The target, a SnoaL-like domain-containing protein from Gemmatimonadota: MAPPDPHRAVIDRYLAAYNGFNVPGMLEVLHPEVEFRNLAGGEVTAEAHGRAEFRALAERAVTLFRSRRQAVRGYRAEGERAWITVEYEGVLAADLGPELRAGDTLRLTGRSTFVFRDGLIAELVDES
The starting binder, a nanobody (VHH): EVQLVESGGGLVQAGGSLRLSCVASGINVSYLTIAWYRQPPGNERDWVATIIVIGILYADSVKGRFTVSRDNAKNTLYLQMNSLEPEDTATYYCWDIILDIWGQGTLVTVSS

Predicted structure:
């Protein structure tokens, strides 16, 4: 039996909280000085410095969806870093444009990079 | 109070470039879900682009020519417009979708 992978366990807790709209649960696994960025098509679409900024961003983000889910499709870890590939699915709560309305499902594929410090996520970069 | 103010509009020749700014106050621009809309003279508002946490969506008519970006240090959202055409002439607005707050608009005129 292989030893438990503590980085995977932390990522799984983070994603379960994300999928359940549990912002406090997401914060529990973040380092107080967490650095977050999201990139889409090479452009930074969101960033947060520290838990307080991350919380504000996360609280705003949950208002966009009626339901959301990230599902892990690949995982690799090395040292204090981990990488995942994910499929995103979310039912929108708001209109984002003429072809993407409230009630529609947004589907994306993406990658996330985690850097751990003191057993917590200290850096998170999401790419799609 | 939350406010959005557009600037950077003006007169530009066809083929030229222009960068519009949407400056947020009262809230961090990183937290906003912002759409750019434009209203050509005498016509309905047209959707241009929407930026959300996980992505950016563009109208087909501007894809490849327009780029949205953020500058959190200046609390500003940008719309970089390249390869402008006379059909891009419009008043451009930024709009926070969640808060339902519009800027006052900035006029872009593209001459042939």
């Amino acid at each position: 039996m292989a030893p438990p992978d503590p980085h995977r366990a932390v990522i799984d807790r983070y994603l379960a909280a994300y999928n359940g709209f549990n912002v406090p649960g997401m914060l529990e696994v973040l380092h107080p000085e967490v650095e977050f960025r999201n990139l889409a098509g090479g452009e930074v679409t969101a960033e947060a410095h520290g838990r307080a900024e991350f919380r504000a961003l996360a609280e705003r983000a949950v208002t966009l969806f009626r339901s959301r889910r990230q599902a892990v499709r690949g995982y690799r870890a090395e040292g204090e870093r981990a990488w995942i590939t994910v499929e995103y699915e979310g039912v929108l709560a708001a209109d984002l444009g003429p072809e993407l309305r409230a009630g529609d499902t947004l589907r994306l594929t993406g990658r996330s990079t985690f850097v751990f410090r003191d057993g917590l996520i200290a850096e998170l970069v999401d790419e799609s | 109070e939350v406010q959005l103010v557009e600037s950077g509009g003006g007169l530009v020749q066809a083929g030229g470039s222009l960068r519009l700014s949407c400056v947020a106050s009262g809230i961090n621009v990183s937290y906003l879900t912002i759409a750019w809309y434009r209203q050509p003279p005498g016509n309905e508002r047209d959707w241009v682009a929407t930026i959300i946490v996980i992505g950016i969506l563009y109208a087909d008519s501007v894809k490849g020519r327009f780029t949205v970006s953020r500058d959190n240090a200046k609390n500003t959202l940008y719309l970089q417009m390249n390869s402008l055409e006379p059909e891009d002439t419009a008043t451009y607005y930024c709009w926070d979708i969640i808060l339902d707050i519009w800027g006052q608009g900035t006029l872009v005129t593209v001459s042939s």

Where does the binder sit? Both chains are numbered sequentially from their first residue. The target's site combines helix residues (L57, R60, T63, L64), strand residues (N38, A40, E43 to E47, L106, L108, S128) and loop residues (F65, A94 to P98, L100). It is largely greasy, with charge at E43, E47, R60 and D95. The binder covers it mainly with CDR2, flanked by CDR1, CDR3 and a few framework residues. Structures and outcomes here are both computed: a prediction model's interface score, not a laboratory assay, settles each verdict.

In the starting design, the first reference, I56 in CDR2 lies against the target's E43 and T45, while L99 in CDR3 only grazes R60. Say whether I56T with L99Y raises predicted binding.

It doesn't; the model lowers it. Y99 gains a hydrogen bond to R60 and rests on it, but T56 merely grazes A40 and T45, and the binder's T67 loses E43. Threonine's smaller, more polar side chain probably fills this spot less well. The reference stays.

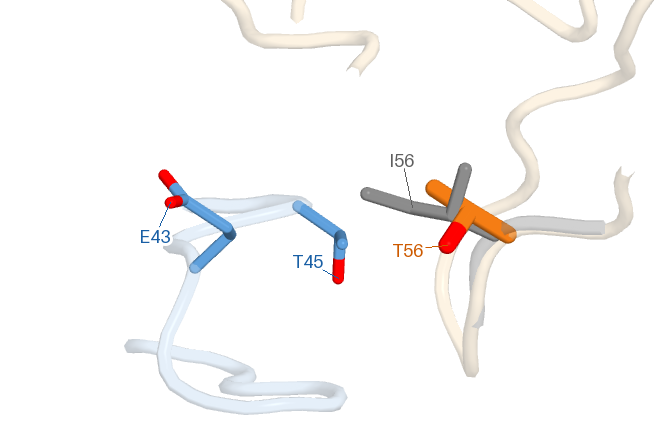
I56T beside the target's E43 and T45, with the old side chain in gray, the new one in orange and the target in blue. Here and below, any dashes link polar atoms that lie close in one sampled model; some don't hold up in repeat predictions, and the text doesn't count them.

The next variant pairs I56Y with L99Y. The old residues are the same: I56 against E43 and T45, L99 grazing R60. Does the pair leave predicted binding intact?

No, the model sees it as badly impaired. It can't place either tyrosine dependably, so there are no contacts to explain the drop. A bulky ring may simply suit position 56 poorly. The reference is unchanged.

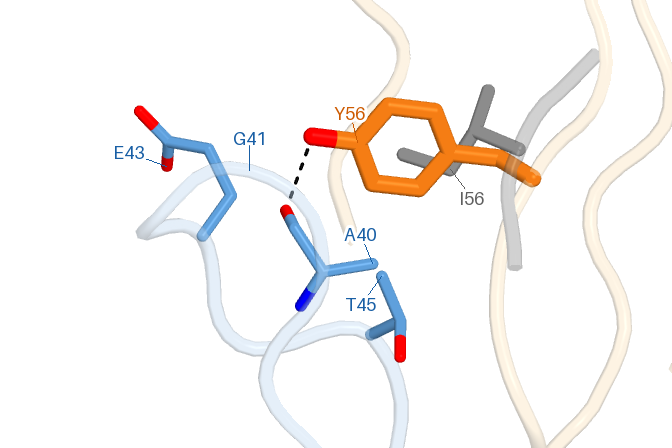
I56Y, with A40, G41, E43 and T45 of the target.

Now I52M joins I56H. I52, in CDR2, touches L64 and L96 of the target; I56 covers E43 and T45. Does the pair favour predicted binding or disfavour it?

Strongly disfavours it. M52 keeps L96 but loses L64. H56 gains a hydrogen bond to E43 and still meets T45, yet the binder's T50, I51 and T67 lose their packing on L96, T45 and E43. One new polar contact probably doesn't repay that loss. Neither change is kept.

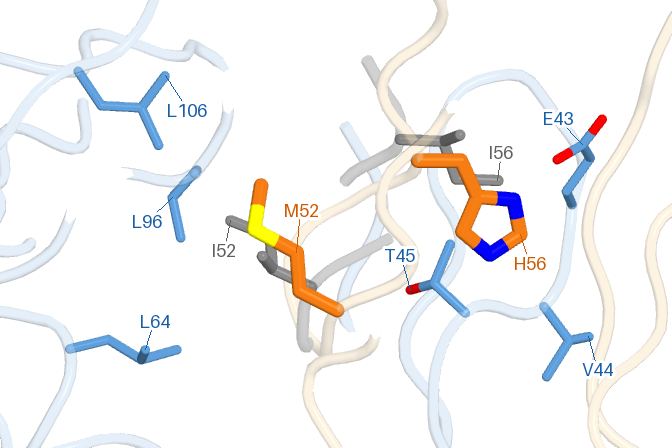
I56H and I52M, with E43, V44, T45, L64, L96 and L106 of the target.

Two CDR1 neighbours change together: S30D and Y31G. S30 has only slight contact with the target's E47 and L57, while Y31 lies on A56 and L57. Quick sanity check on the prediction: gain, loss, or wash?

Gain. D30 now meets A46 and E47, its side chain hydrogen-bonds to E47's backbone, and its own backbone bonds to R60. G31 makes only light contact, but N28 gains a backbone hydrogen bond to R60 and L32 settles on that residue. Removing the bulky ring may let the loop sit closer, though the two changes aren't separated. Both carry forward in the new reference.

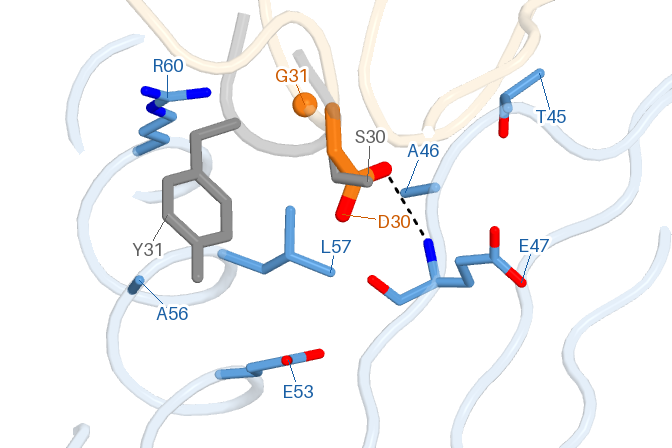
S30D and Y31G, with T45, A46, E47, E53, A56, L57 and R60 of the target.

This variant makes three changes: N28Q, G31I and V53I. N28 holds R60 through its backbone, G31 lightly touches T45, L57 and R60, and V53 makes backbone hydrogen bonds to N38 and T45 while resting on A61. Does the set cost us anything in predicted binding to the target?

Yes, some is lost. I53 keeps its backbone bonds and reaches A46 and L57 as well as A61. However, Q28 has no steady contact, I31 only grazes R60, and D30's side chain loses E47's backbone. The extra greasy surface probably doesn't offset the lost polar contacts. The reference stands.

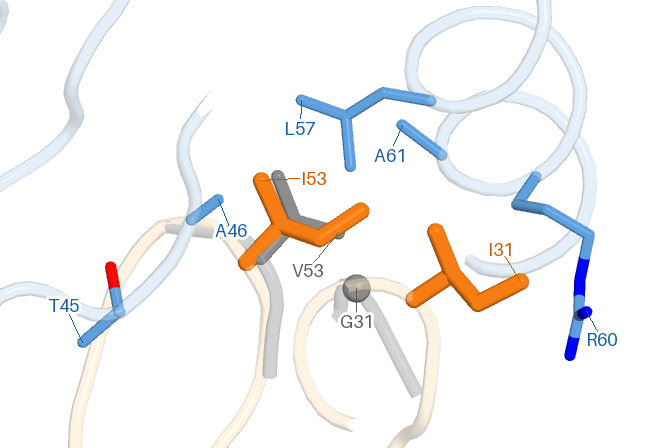
V53I and G31I, with T45, A46, L57, R60 and A61 of the target.

I27V and L32V each trim a CDR1 side chain. I27 brushes R60 and L32 rests on it. Say whether the pair raises predicted binding.

It doesn't; it lowers it sharply. Neither valine keeps a steady contact, and the hydrogen bonds from N28 to R60 and from D30 to E47 disappear too. Valine is smaller, so it likely falls short of R60. The trims are dropped.

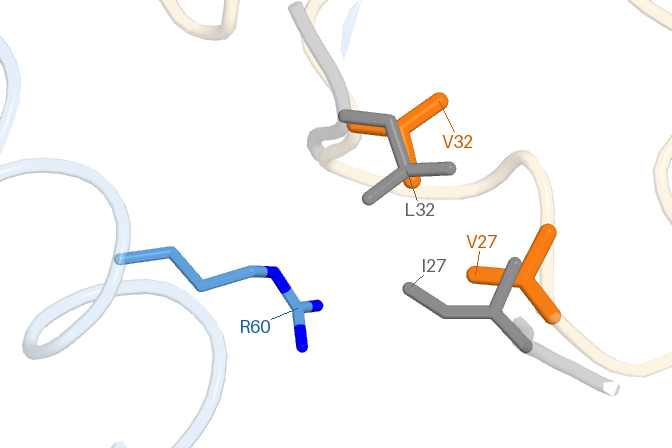
L32V and I27V, with the target's R60.

T33N and I54P come next. T33 in CDR1 touches L64, while I54 in CDR2 lies against F65 and Y88. Does the pair leave predicted binding intact?

No, it is heavily impaired. The model gives no reliable placement for either new residue, so the contacts can't say why, or which change matters more. The reference keeps T33 and I54.

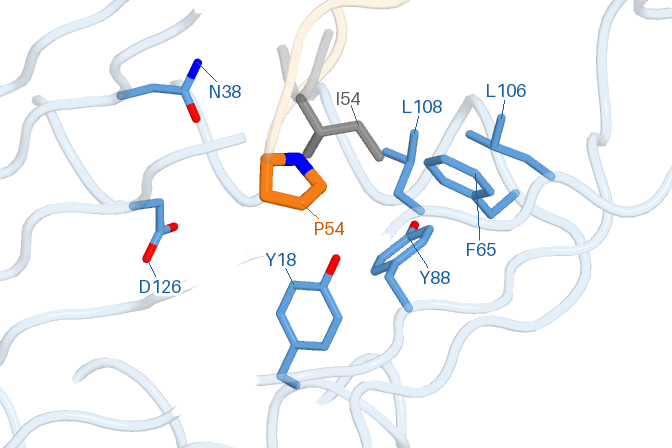
I54P, with Y18, N38, F65, Y88, L106, L108 and D126 of the target.

Here I52L comes with I97Q. I52 meets L64 and L96; I97, in CDR3, rests on L96. Does this combination favour predicted binding or disfavour it?

It disfavours it by a wide margin. L52 keeps both leucines, but Q97 only skims A94, D95 and L96, and V53 and T67 lose A61 and E43. A polar glutamine is probably a poor partner for greasy L96. The reference is retained.

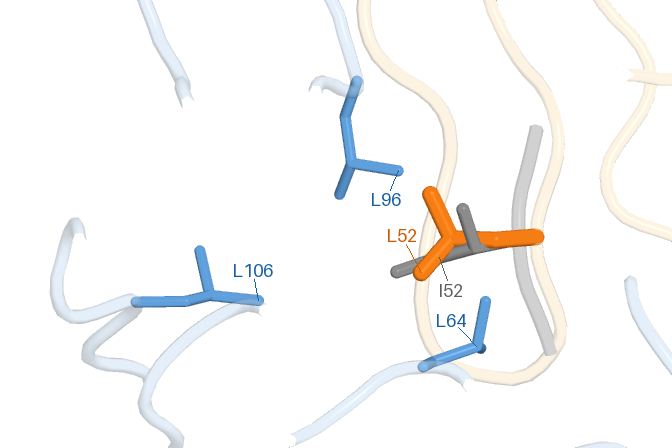
I52L, with L64, L96 and L106 of the target.

I52L returns, now with G31T and I56V. G31 has slight contact with T45, L57 and R60, I52 sits on L64 and L96, and I56 on E43 and T45. Quick sanity check on the modelled binding: gain, loss, or wash?

Loss, and a large one. None of the three new residues is placed with confidence, so no contact explains the result or divides the blame. The reference doesn't move.

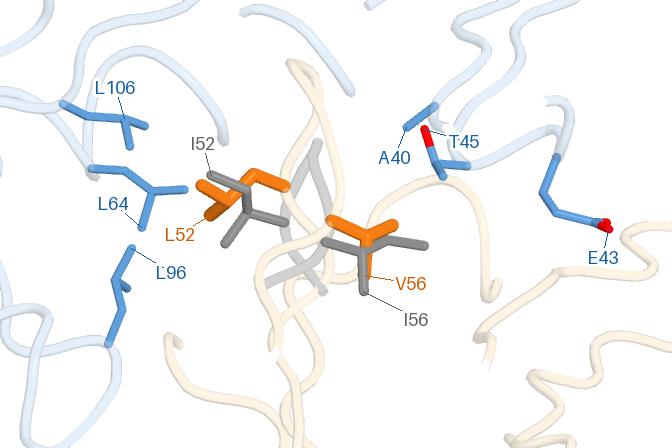
I52L and I56V, with A40, E43, T45, L64, L96 and L106 of the target.

D30N, I56T and I98T arrive together. D30 touches A46 and E47, with a side-chain hydrogen bond to E47's backbone and a backbone one to R60. I56 covers E43 and T45, and I98 in CDR3 grazes L64 and A94. Does the trio cost us anything in predicted binding to the target?

Yes, binding is lost. N30 keeps only the bond to E47's backbone, T56 just skims A40 and T45, and T98 has no steady contact. Two isoleucines giving way to smaller, more polar threonines probably weakens the greasy contact, but D30N isn't judged alone. None is adopted.

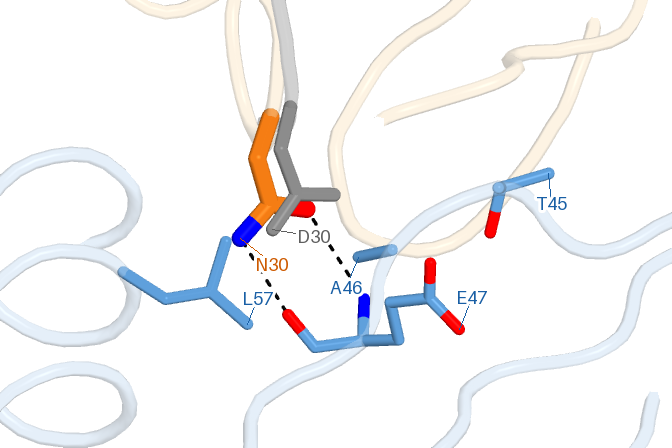
D30N, with T45, A46, E47 and L57 of the target.

This variant carries G31S, I54V and G55F. G31 lightly touches T45, L57 and R60, I54 rests on F65 and Y88, and G55 grazes N38, A40 and T45. Say whether the set raises predicted binding.

It doesn't; it lowers it greatly. S31 hydrogen-bonds to R60 through both side chain and backbone, V54 turns to N38, and F55 takes over F65 and Y88 while reaching L106 and L108. But the whole binder shifts, and the R60 bonds of N28 and D30 are lost. Phenylalanine is probably too large here. The reference remains.

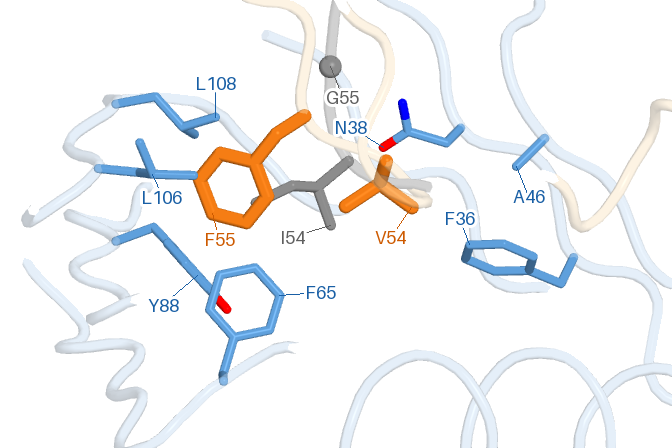
I54V and G55F, with F36, N38, A46, F65, Y88, L106 and L108 of the target.

G31S is back, this time with I51T. G31 makes slight contact with T45, L57 and R60, while I51 in CDR2 lies on T45. Does the pair leave predicted binding intact?

No, the model finds it severely impaired. S31 again bonds to R60 by side chain and backbone, but N28 and D30 lose theirs. T51 barely reaches T45, and D30 now lies near E53, where like charges should repel. The reference keeps G31 and I51.

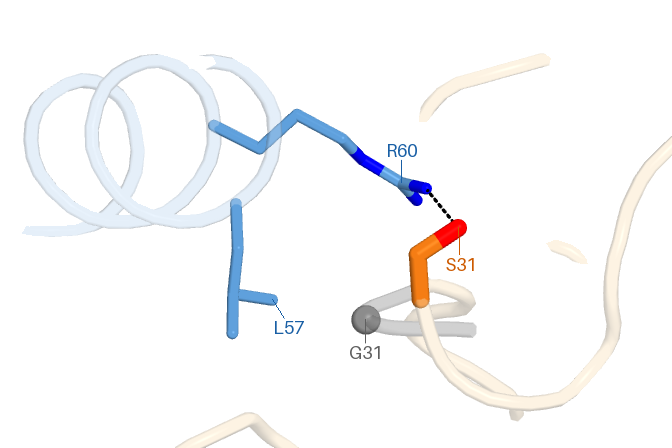
G31S, with L57 and R60 of the target.

T33N reappears with I52T and G55V. T33 touches L64, I52 meets L64 and L96, and G55 only grazes N38, A40 and T45. Do these changes favour predicted binding or disfavour it?

They favour it. N33 still meets L64, T52 still holds L64 and L96, and V55 now rests on L106 and L108. The added greasy contact from valine is a plausible help, though no variant isolates it. All three changes enter the new reference.

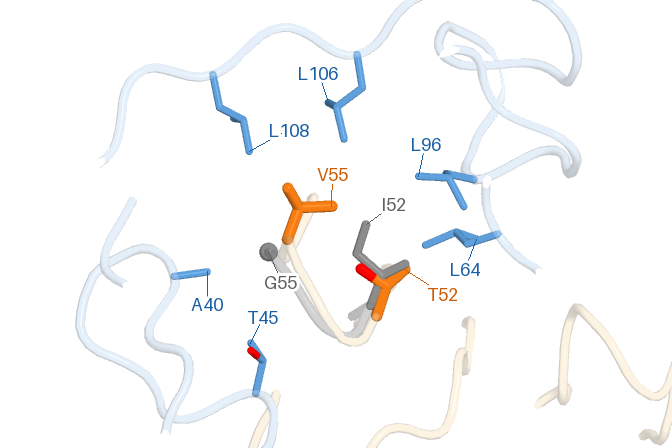
I52T and G55V, with A40, T45, L64, L96, L106 and L108 of the target.

D30N and I54P, each seen before in other company, now meet. D30 touches A46, E47 and L57, bonds through its side chain to E47's backbone and through its own backbone to R60. I54 has a backbone bond to N38 and rests on F65. Quick sanity check on the prediction: gain, loss, or wash?

Gain. N30 keeps both hydrogen bonds, P54 stays on F65 and gains a backbone bond to S128, and V53 now also meets N38. Losing a negative charge beside E47 may help, but the credit is shared. Both changes carry forward.

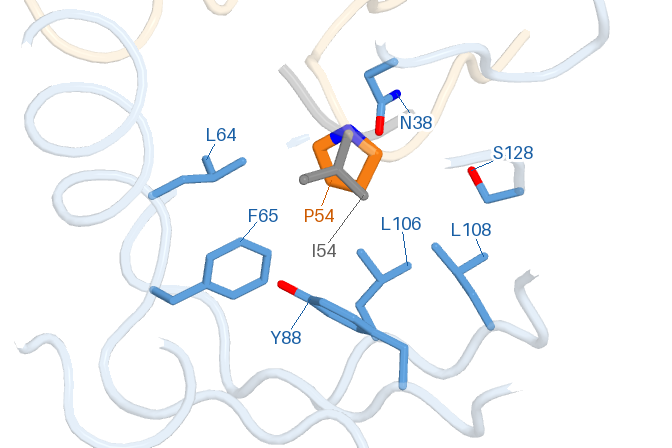
I54P, with N38, L64, F65, Y88, L106, L108 and S128 of the target.

I56L and L57V alter two greasy CDR2 neighbours. I56 covers A40, E43 and T45; L57 covers L96 and L100. Does the pair cost us anything in predicted binding to the target?

Yes, some binding is lost. L56 keeps A40 and E43 but not T45, and V57 has no steady contact, though V55 picks up L96. The shorter valine probably can't reach its old partners. The reference holds.

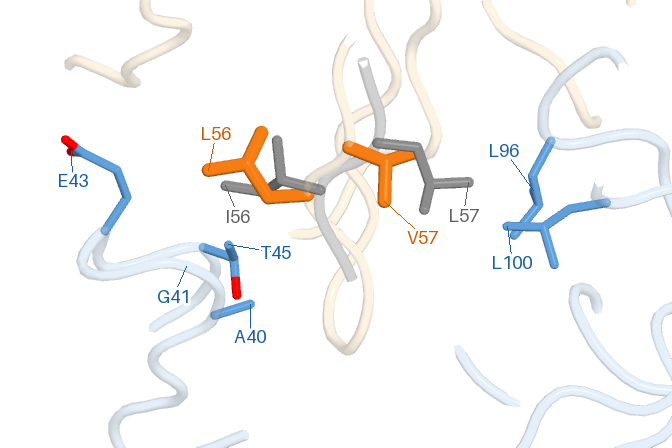
I56L and L57V, with A40, G41, E43, T45, L96 and L100 of the target.

L32V, T50I and I51K form the next set. L32 rests on R60, T50 packs against L96 and hydrogen-bonds to its backbone, and I51 lies on T45. Say whether the set raises predicted binding.

It doesn't; it lowers it steeply. V32 only brushes R60, and I50 stays on L96 but, with no polar group in its side chain, can't keep the hydrogen bond. K51 still meets T45. The binder's R70 gains a salt bridge with E47, but W47 loses its bond to L96's backbone and its contact with G97, and T52 loses L64. The reference is untouched.

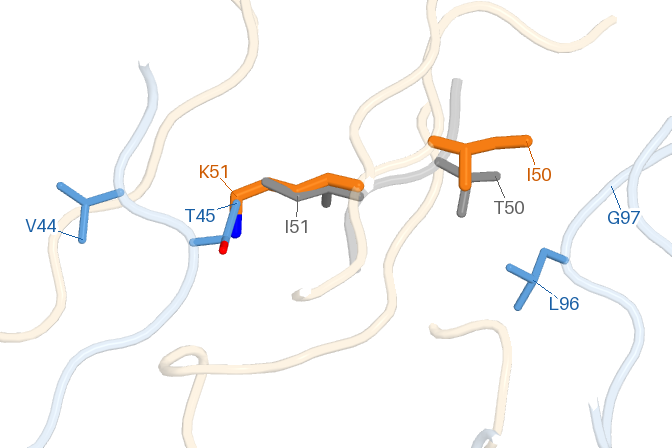
T50I and I51K, with V44, T45, L96 and G97 of the target.

G31Y comes with V55G, restoring the starting residues at both positions. G31 lightly touches T45, A46, L57 and R60; V55 lightly touches A40, L96, L106 and L108. Does the pair leave predicted binding intact?

No, it is badly impaired. Y31 covers A56, L57 and R60 and bonds to R60 through its backbone, while G55 only grazes N38, A40 and T45. N28 and N30 lose their backbone bonds to R60, and L32 moves off it. The large ring probably crowds its neighbours out. Both changes are rejected.

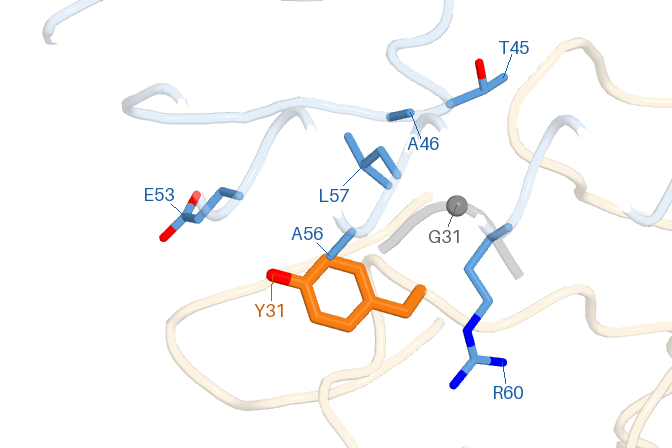
G31Y, with T45, A46, E53, A56, L57 and R60 of the target.

N30D is paired with V53P. N30 bonds through its side chain to E47's backbone and through its own backbone to R60. V53 has backbone bonds to N38 and T45 and rests on N38 and A46. Does the pair favour predicted binding or disfavour it?

It disfavours it heavily. D30 sits close to E47 and E53, where like charges should repel. P53 still touches N38, T45 and A46, but its backbone bonds are gone, as expected when proline has no backbone N-H to offer. G31 and N33 gain bonds to R60, while N28 and L32 lose their hold on it. The reference stays.

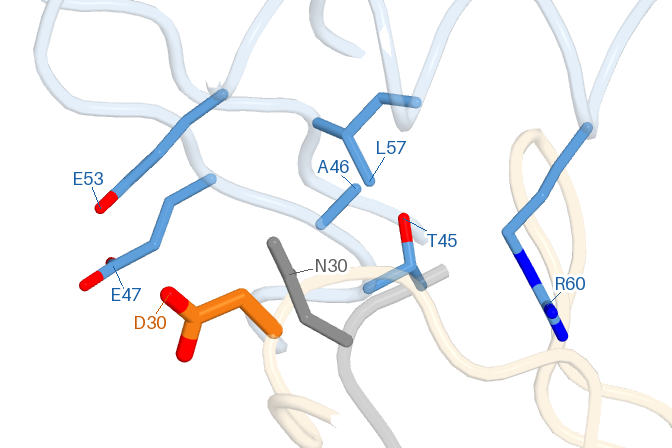
N30D, with T45, A46, E47, E53, L57 and R60 of the target.

Which design comes out best? It is the reference carrying N30, G31, N33, T52, P54 and V55, predicted to bind far better than the start: EVQLVESGGGLVQAGGSLRLSCVASGINVNGLNIAWYRQPPGNERDWVATITVPVILYADSVKGRFTVSRDNAKNTLYLQMNSLEPEDTATYYCWDIILDIWGQGTLVTVSS

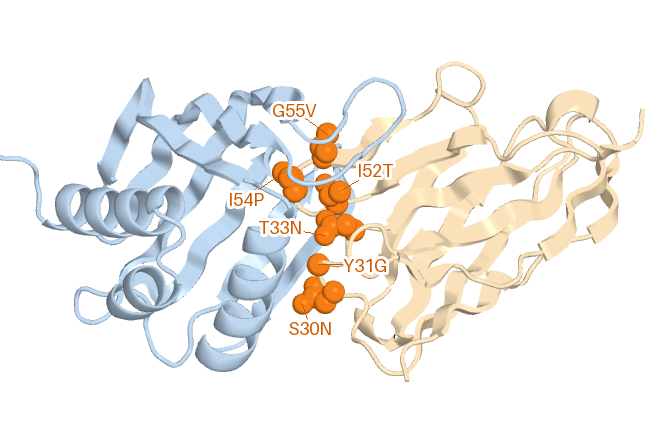
The whole final complex, with the target in pale blue, the binder in pale orange and the side chains that differ from the start as orange spheres.

So what does this target want from a binder? The predictions favor a greasy CDR2 held in place by backbone hydrogen bonds. I56 should stay: threonine, tyrosine, histidine, valine and leucine all lose there, always alongside another change. I51 and L57 also look best kept, and V53 matters for its backbone bonds to N38 and T45. T50 offers both packing and a hydrogen bond at L96. At 52, threonine is in the best design, while leucine and methionine appear only in losing sets. At 55, valine does well where phenylalanine and glycine don't, though never tested alone.

In CDR1, the predictions favor a compact loop around R60: glycine at 31, with N28 and L32 left intact. Serine gains hydrogen bonds at 31 and still loses, so a new bond is no guarantee. Position 30 wants a small polar side chain that reaches E47's backbone, and asparagine avoids putting a negative charge near E47 and E53. In CDR3, I97 and I98 are best left greasy.

Some lessons depend on context. N33, N30 and P54 each lose in one combination and succeed in another, so a failed set doesn't condemn every change within it. What to avoid, on these predictions, is bulk at 31, polar swaps at the greasy positions, proline at 53, and anything that loosens the hold on R60.